# Side-chain replacements in a minibinder against an archaeal JAB domain protein

The target is a JAB domain-containing protein from Archaea, possibly a single domain of it.

Target sequence: MRLNEFIDSVNAAANKFFLRVEILAKTENAVKIRINLSGNIFLQFYYNQESNTSNYVLVGWNRRLYGRDSVGGRWHRHPADNPDEHDTSKDGKREVSPDEFLEEALHVLKAQWK

Starting binder, 86 residues: MDDDDDDDDDDYYDDGRTYTASEYFQMLIQELTELIKKILFFIRAANDDGTSDETLEFLFIQLIIRLMSVLSLLRAFIDALRRRRQ

The two are predicted to dock like this:
Amino acid sequence: MRLNEFIDSVNAAANKFFLRVEILAKTENAVKIRINLSGNIFLQFYYNQESNTSNYVLVGWNRRLYGRDSVGGRWHRHPADNPDEHDTSKDGKREVSPDEFLEEALHVLKAQWK
Amino acid sequence: MDDDDDDDDDDYYDDGRTYTASEYFQMLIQELTELIKKILFFIRAANDDGTSDETLEFLFIQLIIRLMSVLSLLRAFIDALRRRRQ
Repeated sequence: MRLNEFIDSVNAAANKFFLRVEILAKTENAVKIRINLSGNIFLQFYYNQESNTSNYVLVGWNRRLYGRDSVGGRWHRHPADNPDEHDTSKDGKREVSPDEFLEEALHVLKAQWK
Repeated sequence: MDDDDDDDDDDYYDDGRTYTASEYFQMLIQELTELIKKILFFIRAANDDGTSDETLEFLFIQLIIRLMSVLSLLRAFIDALRRRRQ
């Protein structure tokens, strides 16, 4: 995937839910993008087109609450109930779009209301 | 080697930092301002016939997220005031 295509996909996902996008860093081959949900909670999307590496995180109060990444060439999930765990099940290994990750993150946060 | 070397962003790591009561109060005011903006936007969206129920649900989730953040900051502010008195 080209870097600009990735940026466009994150922008489209954010616009769907009326959220602002902030580009934190951009190089020739990599980008780091943040979507703020509140003053303490944000989503962050990293993509490197050279290594084809993705890292998507939901951060709350300076801790990873949820995540999915493809470091090492395979996708895995950091589940909400144990974010330090590598979930390599079929669903944990599934590649997700920025739009899908944003929806998952909102559901993770909603589940914390119980 | 562990797959956890995917942590490319140092900005989100918690270093155990706490803030002063004044700092928490400023964060609280800013968060309240953003909550009010989201409420007004939600009301406009709810009055717009073109807004789908799915969109309204996600906007409502975002309102609740902001509200929970406000309550958390209020609690942190009160705790910081108690620390100053000790």

The site combines a hydrophobic surface (target F17, F18, L19, L37, L106, L109 and W113) with a polar stretch, S38 to N40, and the charged residues E103 and K110. The binder's second helix covers most of it, helped by the first helix, while an acidic N-terminal loop reaches other parts of the target.

All structures and changes in binding described here are computed, not measured. Each mutant is built on and compared with the template, the best design so far.

## D9E

Is the D9E mutant worth synthesizing if the goal is tighter binding? Probably not, as predicted binding is about the same. Binder D9, in the N-terminal loop, forms a salt bridge with target K32, while the longer glutamate finds no lasting partner. That bridge seems to contribute little, and the template keeps D9.

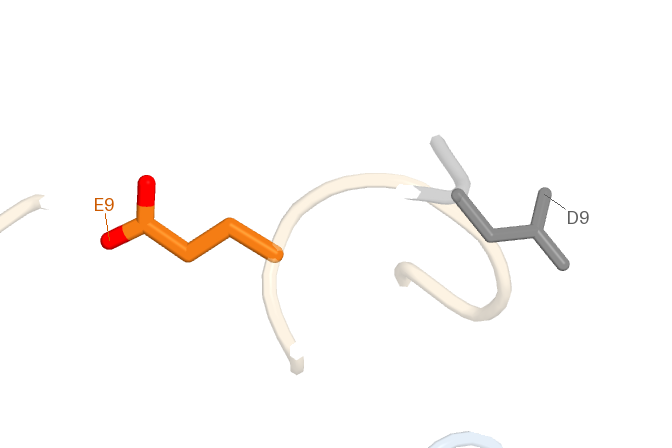
D9E, with the old binder laid onto the new pose, the old side chain gray and the new one orange; target residues, blue in close-ups, are too distant to appear. In every panel, a dashed line is a polar contact in that particular model; the text follows the consensus of the predictions, so the two can differ.

## F58M

Is F58M a gain or a loss for binding? It is a predicted gain, and the mutant becomes the template. On the second helix, binder F58 rests against target F17, E103 and L106, whereas methionine meets F17, L106 and H107. A flexible hydrophobic chain may fit here more easily than a rigid ring.

Elsewhere, binder E54 gains a salt bridge to target K16, binder S69 gains a hydrogen bond to target S38, and binder L67 takes over from I61 against target W113.

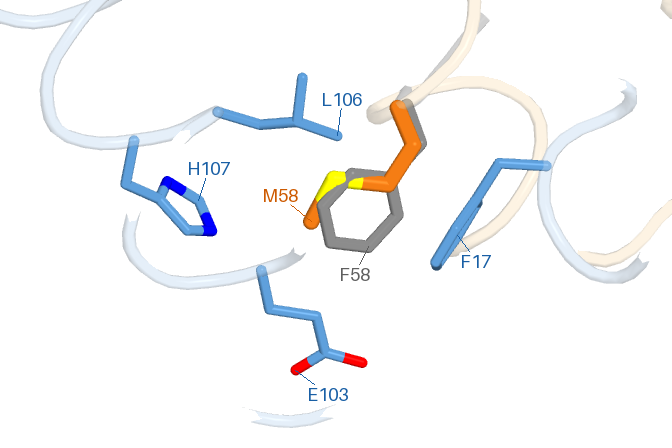
F58M beside target F17, E103, L106 and H107.

## D11S and Q62F

How would binding shift if the binder took on D11S and Q62F? It is predicted to weaken greatly, and neither is kept. Binder D11, in the loop, only grazes the target, but Q62 on the second helix hydrogen-bonds to the backbone of target F17 and touches L19. The mutant cannot be placed reliably. Phenylalanine cannot make that hydrogen bond, so it is the likelier cause, though the pair leaves this open.

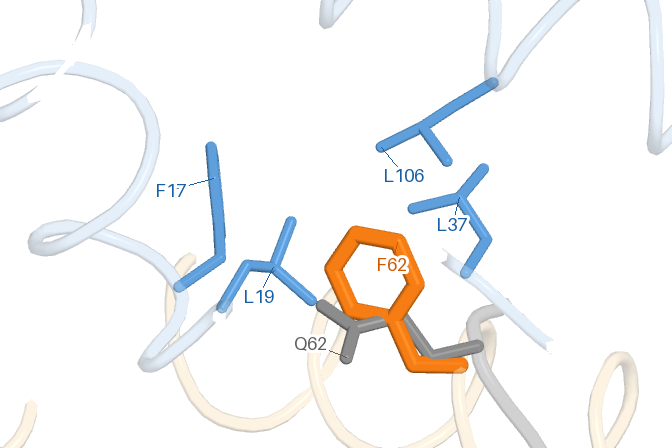
Q62F with target F17, L19, L37 and L106.

## D5L

Is the D5L mutant predicted to be the better binder? No, it is predicted to be comparable, so the template stands. Binder D5 has no regular partner, while leucine lies against target A30 and K32 and its backbone hydrogen-bonds to Y46. The pose shifts, binder D7 also reaches target Y46, and binder E54 loses its bridge to target K16. These changes may offset each other.

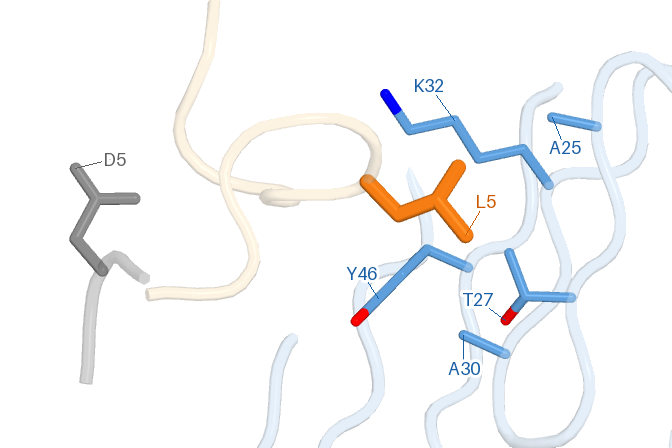
D5L near target A30, K32 and Y46, with the old binder laid onto the new pose.

## D14G and E31D

Is a mutant with D14G and E31D worth making for tighter binding? No, it is expected to bind far worse and is set aside. Binder D14 only brushes target N62, while E31 on the first helix hydrogen-bonds to the backbone of target G39. No dependable pose emerges for the mutant. Aspartate may be too short for that bond, and glycine may loosen the loop.

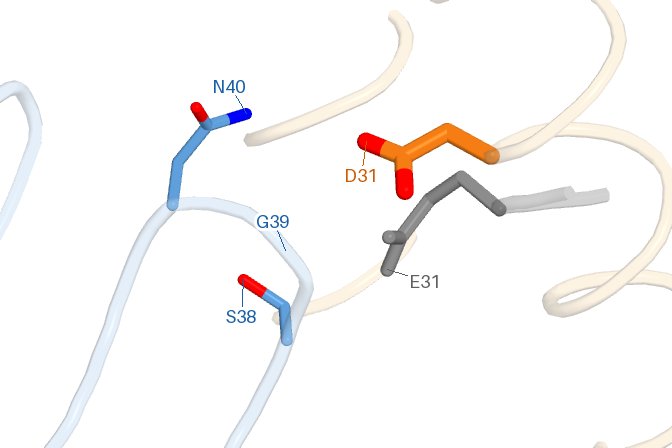
E31D beside target S38, G39 and N40.

## I61Q

Does I61Q amount to a gain or a loss? It is a large predicted loss, so I61 stays. This second-helix residue sits against target L106 and K110, and with glutamine there the binder has no convincing placement. A polar amide probably suits neither the leucine nor the hydrocarbon stem of the lysine.

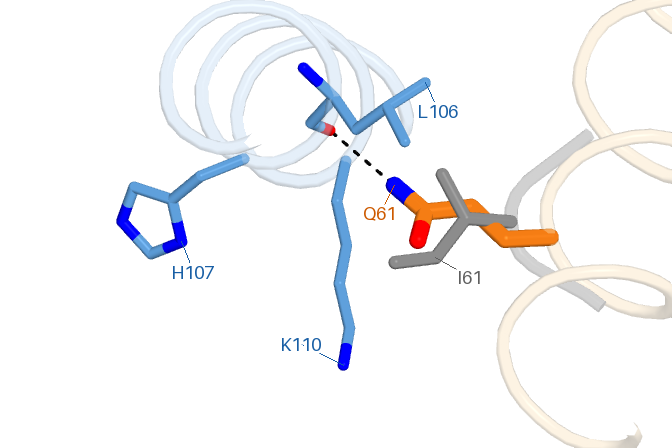
I61Q facing target L106, H107 and K110.

## Y12E and I65L

How would binding respond to Y12E and I65L? It is expected to weaken, and the template is unchanged. In the loop, binder Y12 lies on target F42, V59 and R64, all of which glutamate gives up. On the second helix, L65 keeps isoleucine's contacts with target L37 and L109 but misses I41.

The pose shifts, bringing binder Y13 onto target F42 and V59, while binder S69 loses its hydrogen bonds to target S38 and N40. Either replacement could be responsible.

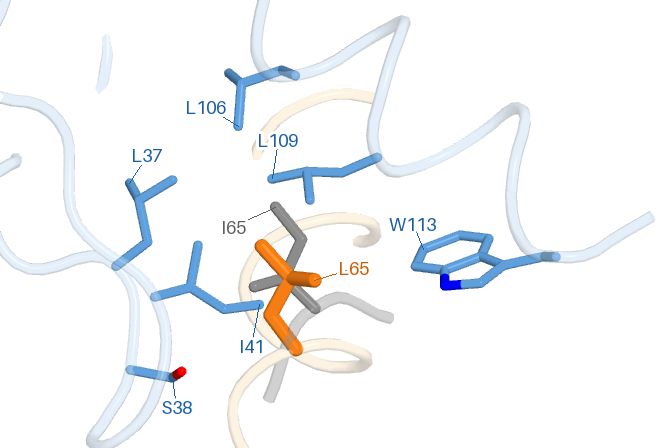
I65L among target L37, I41, L106 and L109.

## L67I

Does L67I give the better binder? No, predicted binding is comparable, and leucine stays. Both isomers touch target W113 from the binder's second helix, suggesting that branching matters little here. Elsewhere, a salt bridge forms between binder D9 and target K32 as the one between binder E54 and target K16 disappears.

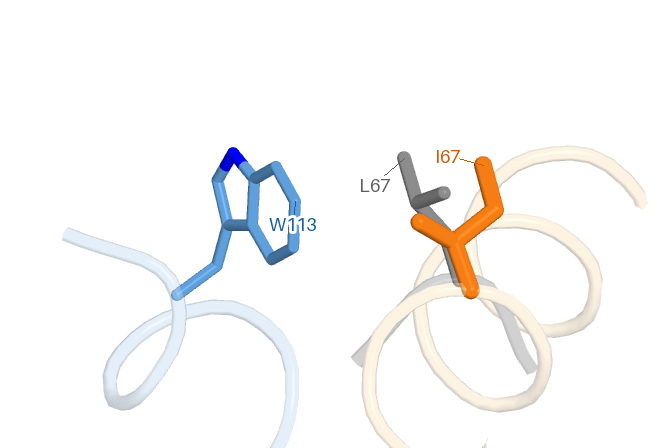
L67I next to target W113.

## M68Q

Would M68Q be worth synthesizing for a tighter complex? No, it is predicted to bind worse and is dropped. Binder M68, on the second helix, leans on target W113. Glutamine keeps that contact and adds a hydrogen bond to it, but binder L67 leaves W113 and binder I65 leaves target I41. The new bond may not repay the cost of taking an amide out of water.

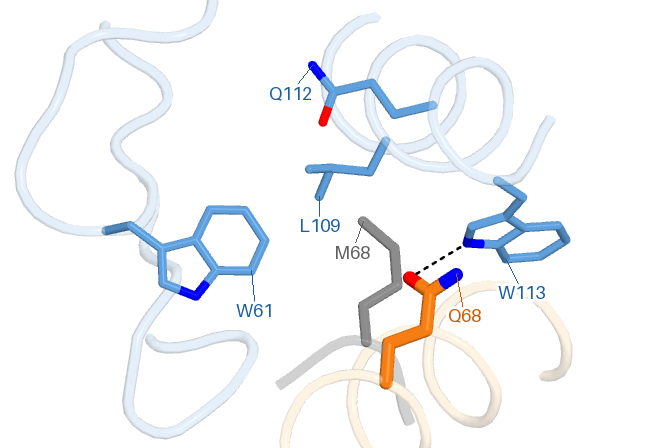
M68Q with target W61, L109, Q112 and W113.

## D3F and E54K

Are D3F and E54K together a gain or a loss? They are a large predicted gain, and both enter the template. Binder E54, on the second helix, bridges to target K16 but also lies near the negative E103. Lysine forms a salt bridge with E103 instead and rests on target F17.

Turning repulsion into attraction is a plausible explanation, especially as neither D3 nor F3 in the binder's loop holds a steady contact in this comparison. Neither replacement is tested alone, however.

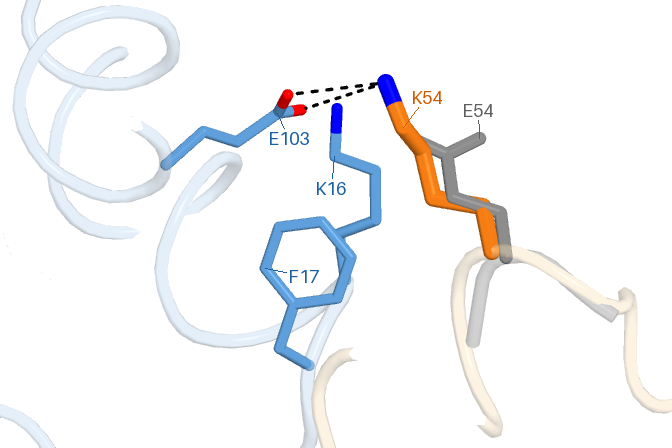
E54K with target K16, F17 and E103.

## I65Y and L67R

What would I65Y and L67R do to binding? They are predicted to weaken it sharply, and both are discarded. Binder I65 nestles among target L37, I41 and L109. Tyrosine loses L37, reaches W61 and hydrogen-bonds to the backbone of L109 and W113. Arginine abandons the contact of binder L67 with target W113, and binder M68 and L71 also leave that ring as the pose shifts. Extra bulk, new charge or both may displace the helix.

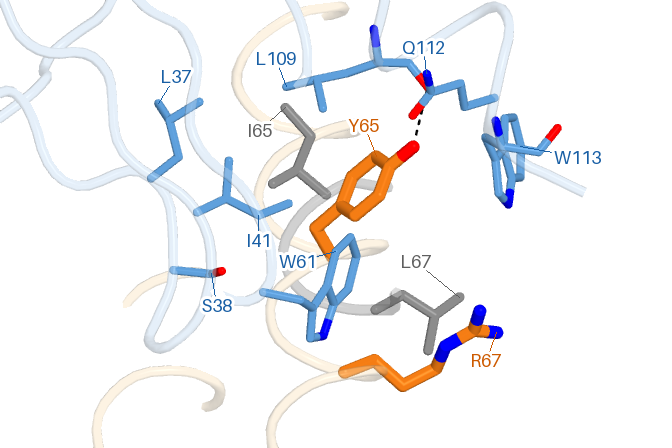
I65Y and L67R with target L37, I41, W61, L109 and W113.

## L59K and I65N

Is the mutant with L59K and I65N predicted to bind better? No, it is predicted to be far worse, and the template stands. On the second helix, binder L59 covers target F18, and binder I65 meets target L37, I41 and L109. The mutant yields no trustworthy pose. Both replacements offer polar groups to hydrophobic surfaces, so either could be to blame.

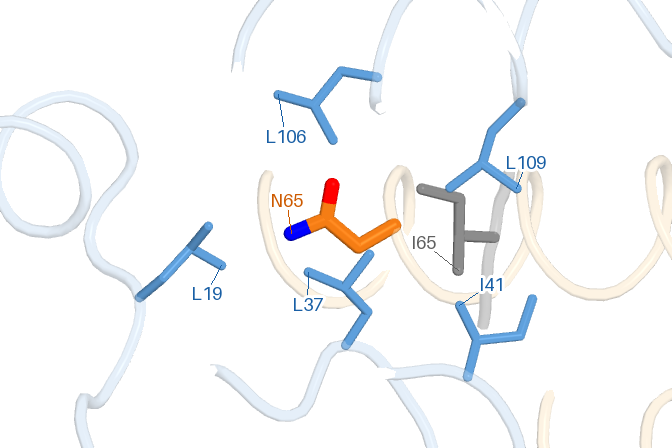
I65N among target L19, L37, I41, L106 and L109.

## D5Y and I61T

Is the combination of D5Y and I61T worth making? No, its modelled binding is much worse, so neither is retained. Tyrosine brings the binder's loop onto target K32, Y46 and N55, where aspartate only skims V71. Threonine keeps target L106 but loses isoleucine's contacts with H107 and K110. Given the result for I61Q, the smaller, more polar residue at binder position 61 is the stronger suspect.

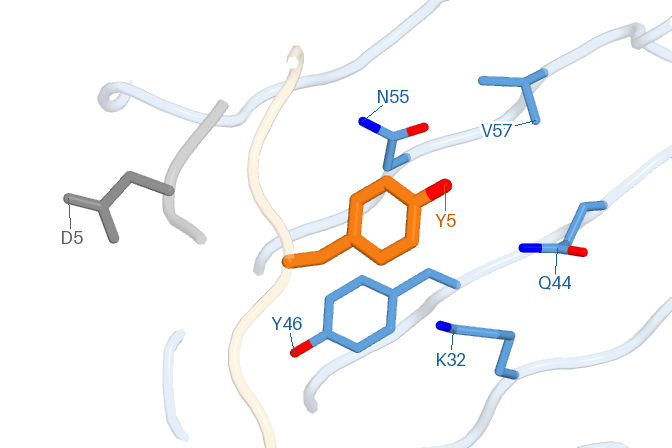
D5Y near target K32, Y46 and N55, with the old binder laid onto the new pose.

## I65V and S69T

Do I65V and S69T add up to a gain or a loss? They are a predicted gain, and both join the template. On the second helix, valine preserves isoleucine's contacts with target L37, I41 and L109. Threonine retains serine's hydrogen bonds to target S38 and N40 and also presses against both. Its extra methyl group may improve the fit, or the smaller valine may seat the helix better, but their shares cannot be separated.

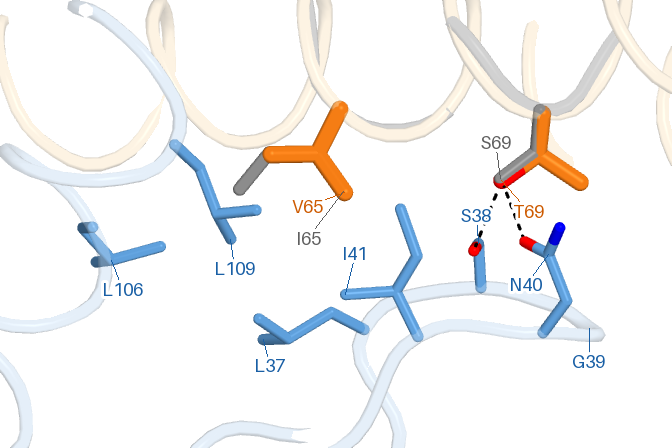
I65V and S69T with target L37, S38, N40, I41 and L109.

## L67I alongside V65 and T69

How would binding shift if this template took on L67I? It is expected to stay about the same, and L67 remains. Either side chain at this binder position touches target W113, again suggesting that the ring accepts both hydrophobic shapes.

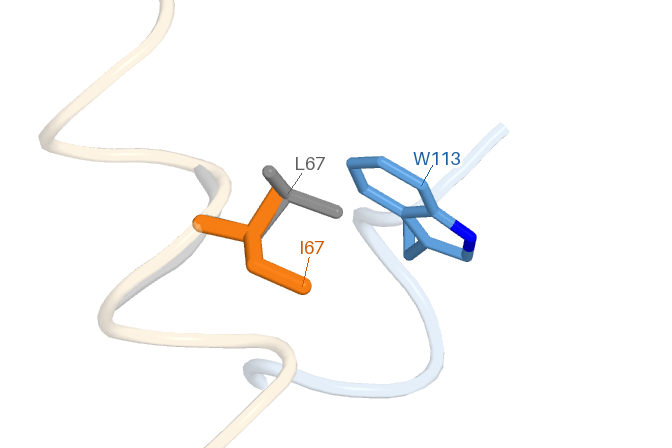
L67I beside target W113.

## D2N and D5L

Do D2N and D5L make the better binder? No, the prediction is comparable, and neither is adopted. Binder position 2 has no settled partner before or after. Unlike D5, binder L5 reaches target A25, A30, V31 and K32, with a backbone hydrogen bond to Y46. These added loop contacts do not explain the unchanged outcome.

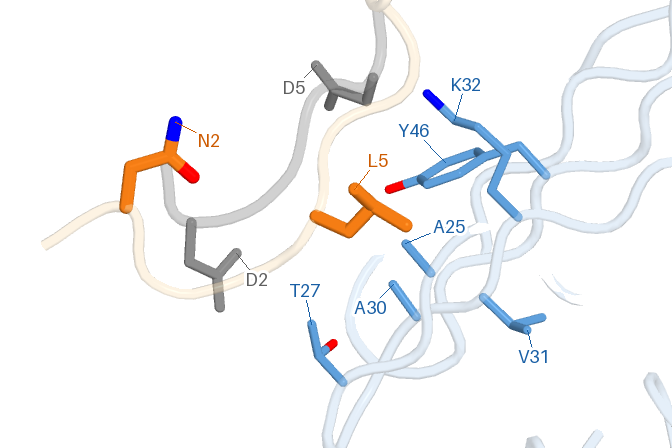
D5L and D2N with target A25, A30, V31, K32 and Y46, the old binder laid onto the new pose.

## F41L

Is F41L worth synthesizing to tighten binding? Probably not, since computed binding is much the same, and F41 stays. Both side chains reach target F18 from the binder's first helix, so this contact does not appear to need an aromatic ring.

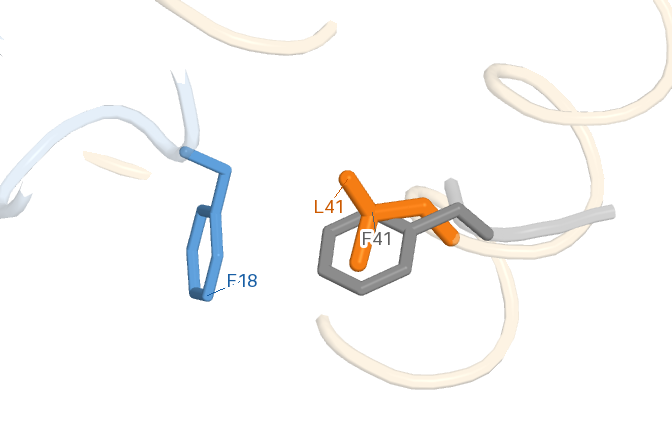
F41L next to target F18.

## E31A

Should E31A count as a gain or a loss? It is a predicted loss, and the template keeps glutamate. Alanine removes the hydrogen bond from binder E31 to the backbone of target G39, and a new bond from binder R66 to the backbone of target L37 apparently does not compensate. A need for a long polar side chain would also fit the mutant containing E31D.

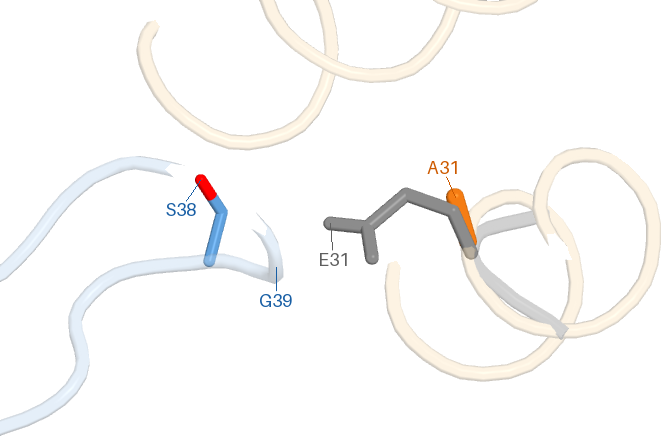
E31A beside target S38 and G39.

## D5L alongside F3

How would binding change with D5L alone on this template? It is predicted to hold roughly steady, so D5 stays. Leucine touches target Y46, where aspartate has no consistent partner. As in the other D5L mutants, the cost of ordering a flexible loop may cancel the added contact.

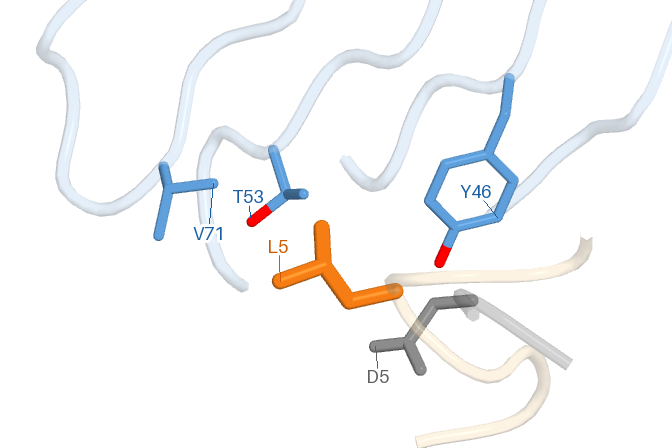
D5L near target Y46, T53 and V71.

## The resulting design and what the target wants

The best design carries D3F, E54K, F58M, I65V and S69T. It is predicted to bind far better than the start, and its interface is modelled with confidence. In this complex, binder F3 rests on target A25, T27, A30 and Y46, so it may contribute too.

Final sequence: MDFDDDDDDDDYYDDGRTYTASEYFQMLIQELTELIKKILFFIRAANDDGTSDKTLEMLFIQLIVRLMTVLSLLRAFIDALRRRRQ

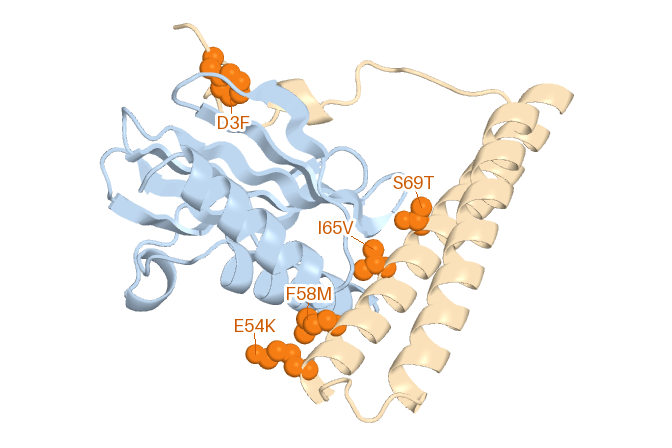
The whole final complex, with the target pale blue, the binder pale orange and side chains that differ from the start as orange spheres.

The predictions favor a second helix that presents a well-fitted hydrophobic face to the target. They prefer methionine to phenylalanine at binder position 58, isoleucine at 61 against target L106 and K110, and methionine to glutamine at 68 against target W113. Compact valine or isoleucine seems to suit binder position 65, although it is never varied alone. Binder position 67 accepts leucine or isoleucine, and 41 accepts phenylalanine or leucine.

Around that face, the favored designs have well-matched polar groups. Binder K54 pairs with target E103, binder T69 bonds to target S38 and N40, and binder E31 and Q62 reach the target backbone at G39 and F17, respectively.

The predictions argue against making the hydrophobic face polar or charged, crowding binder position 65, or removing those backbone hydrogen bonds. They also give little reason to pursue extra contacts from binder position 5, where leucine touches more of the target without improving predicted binding.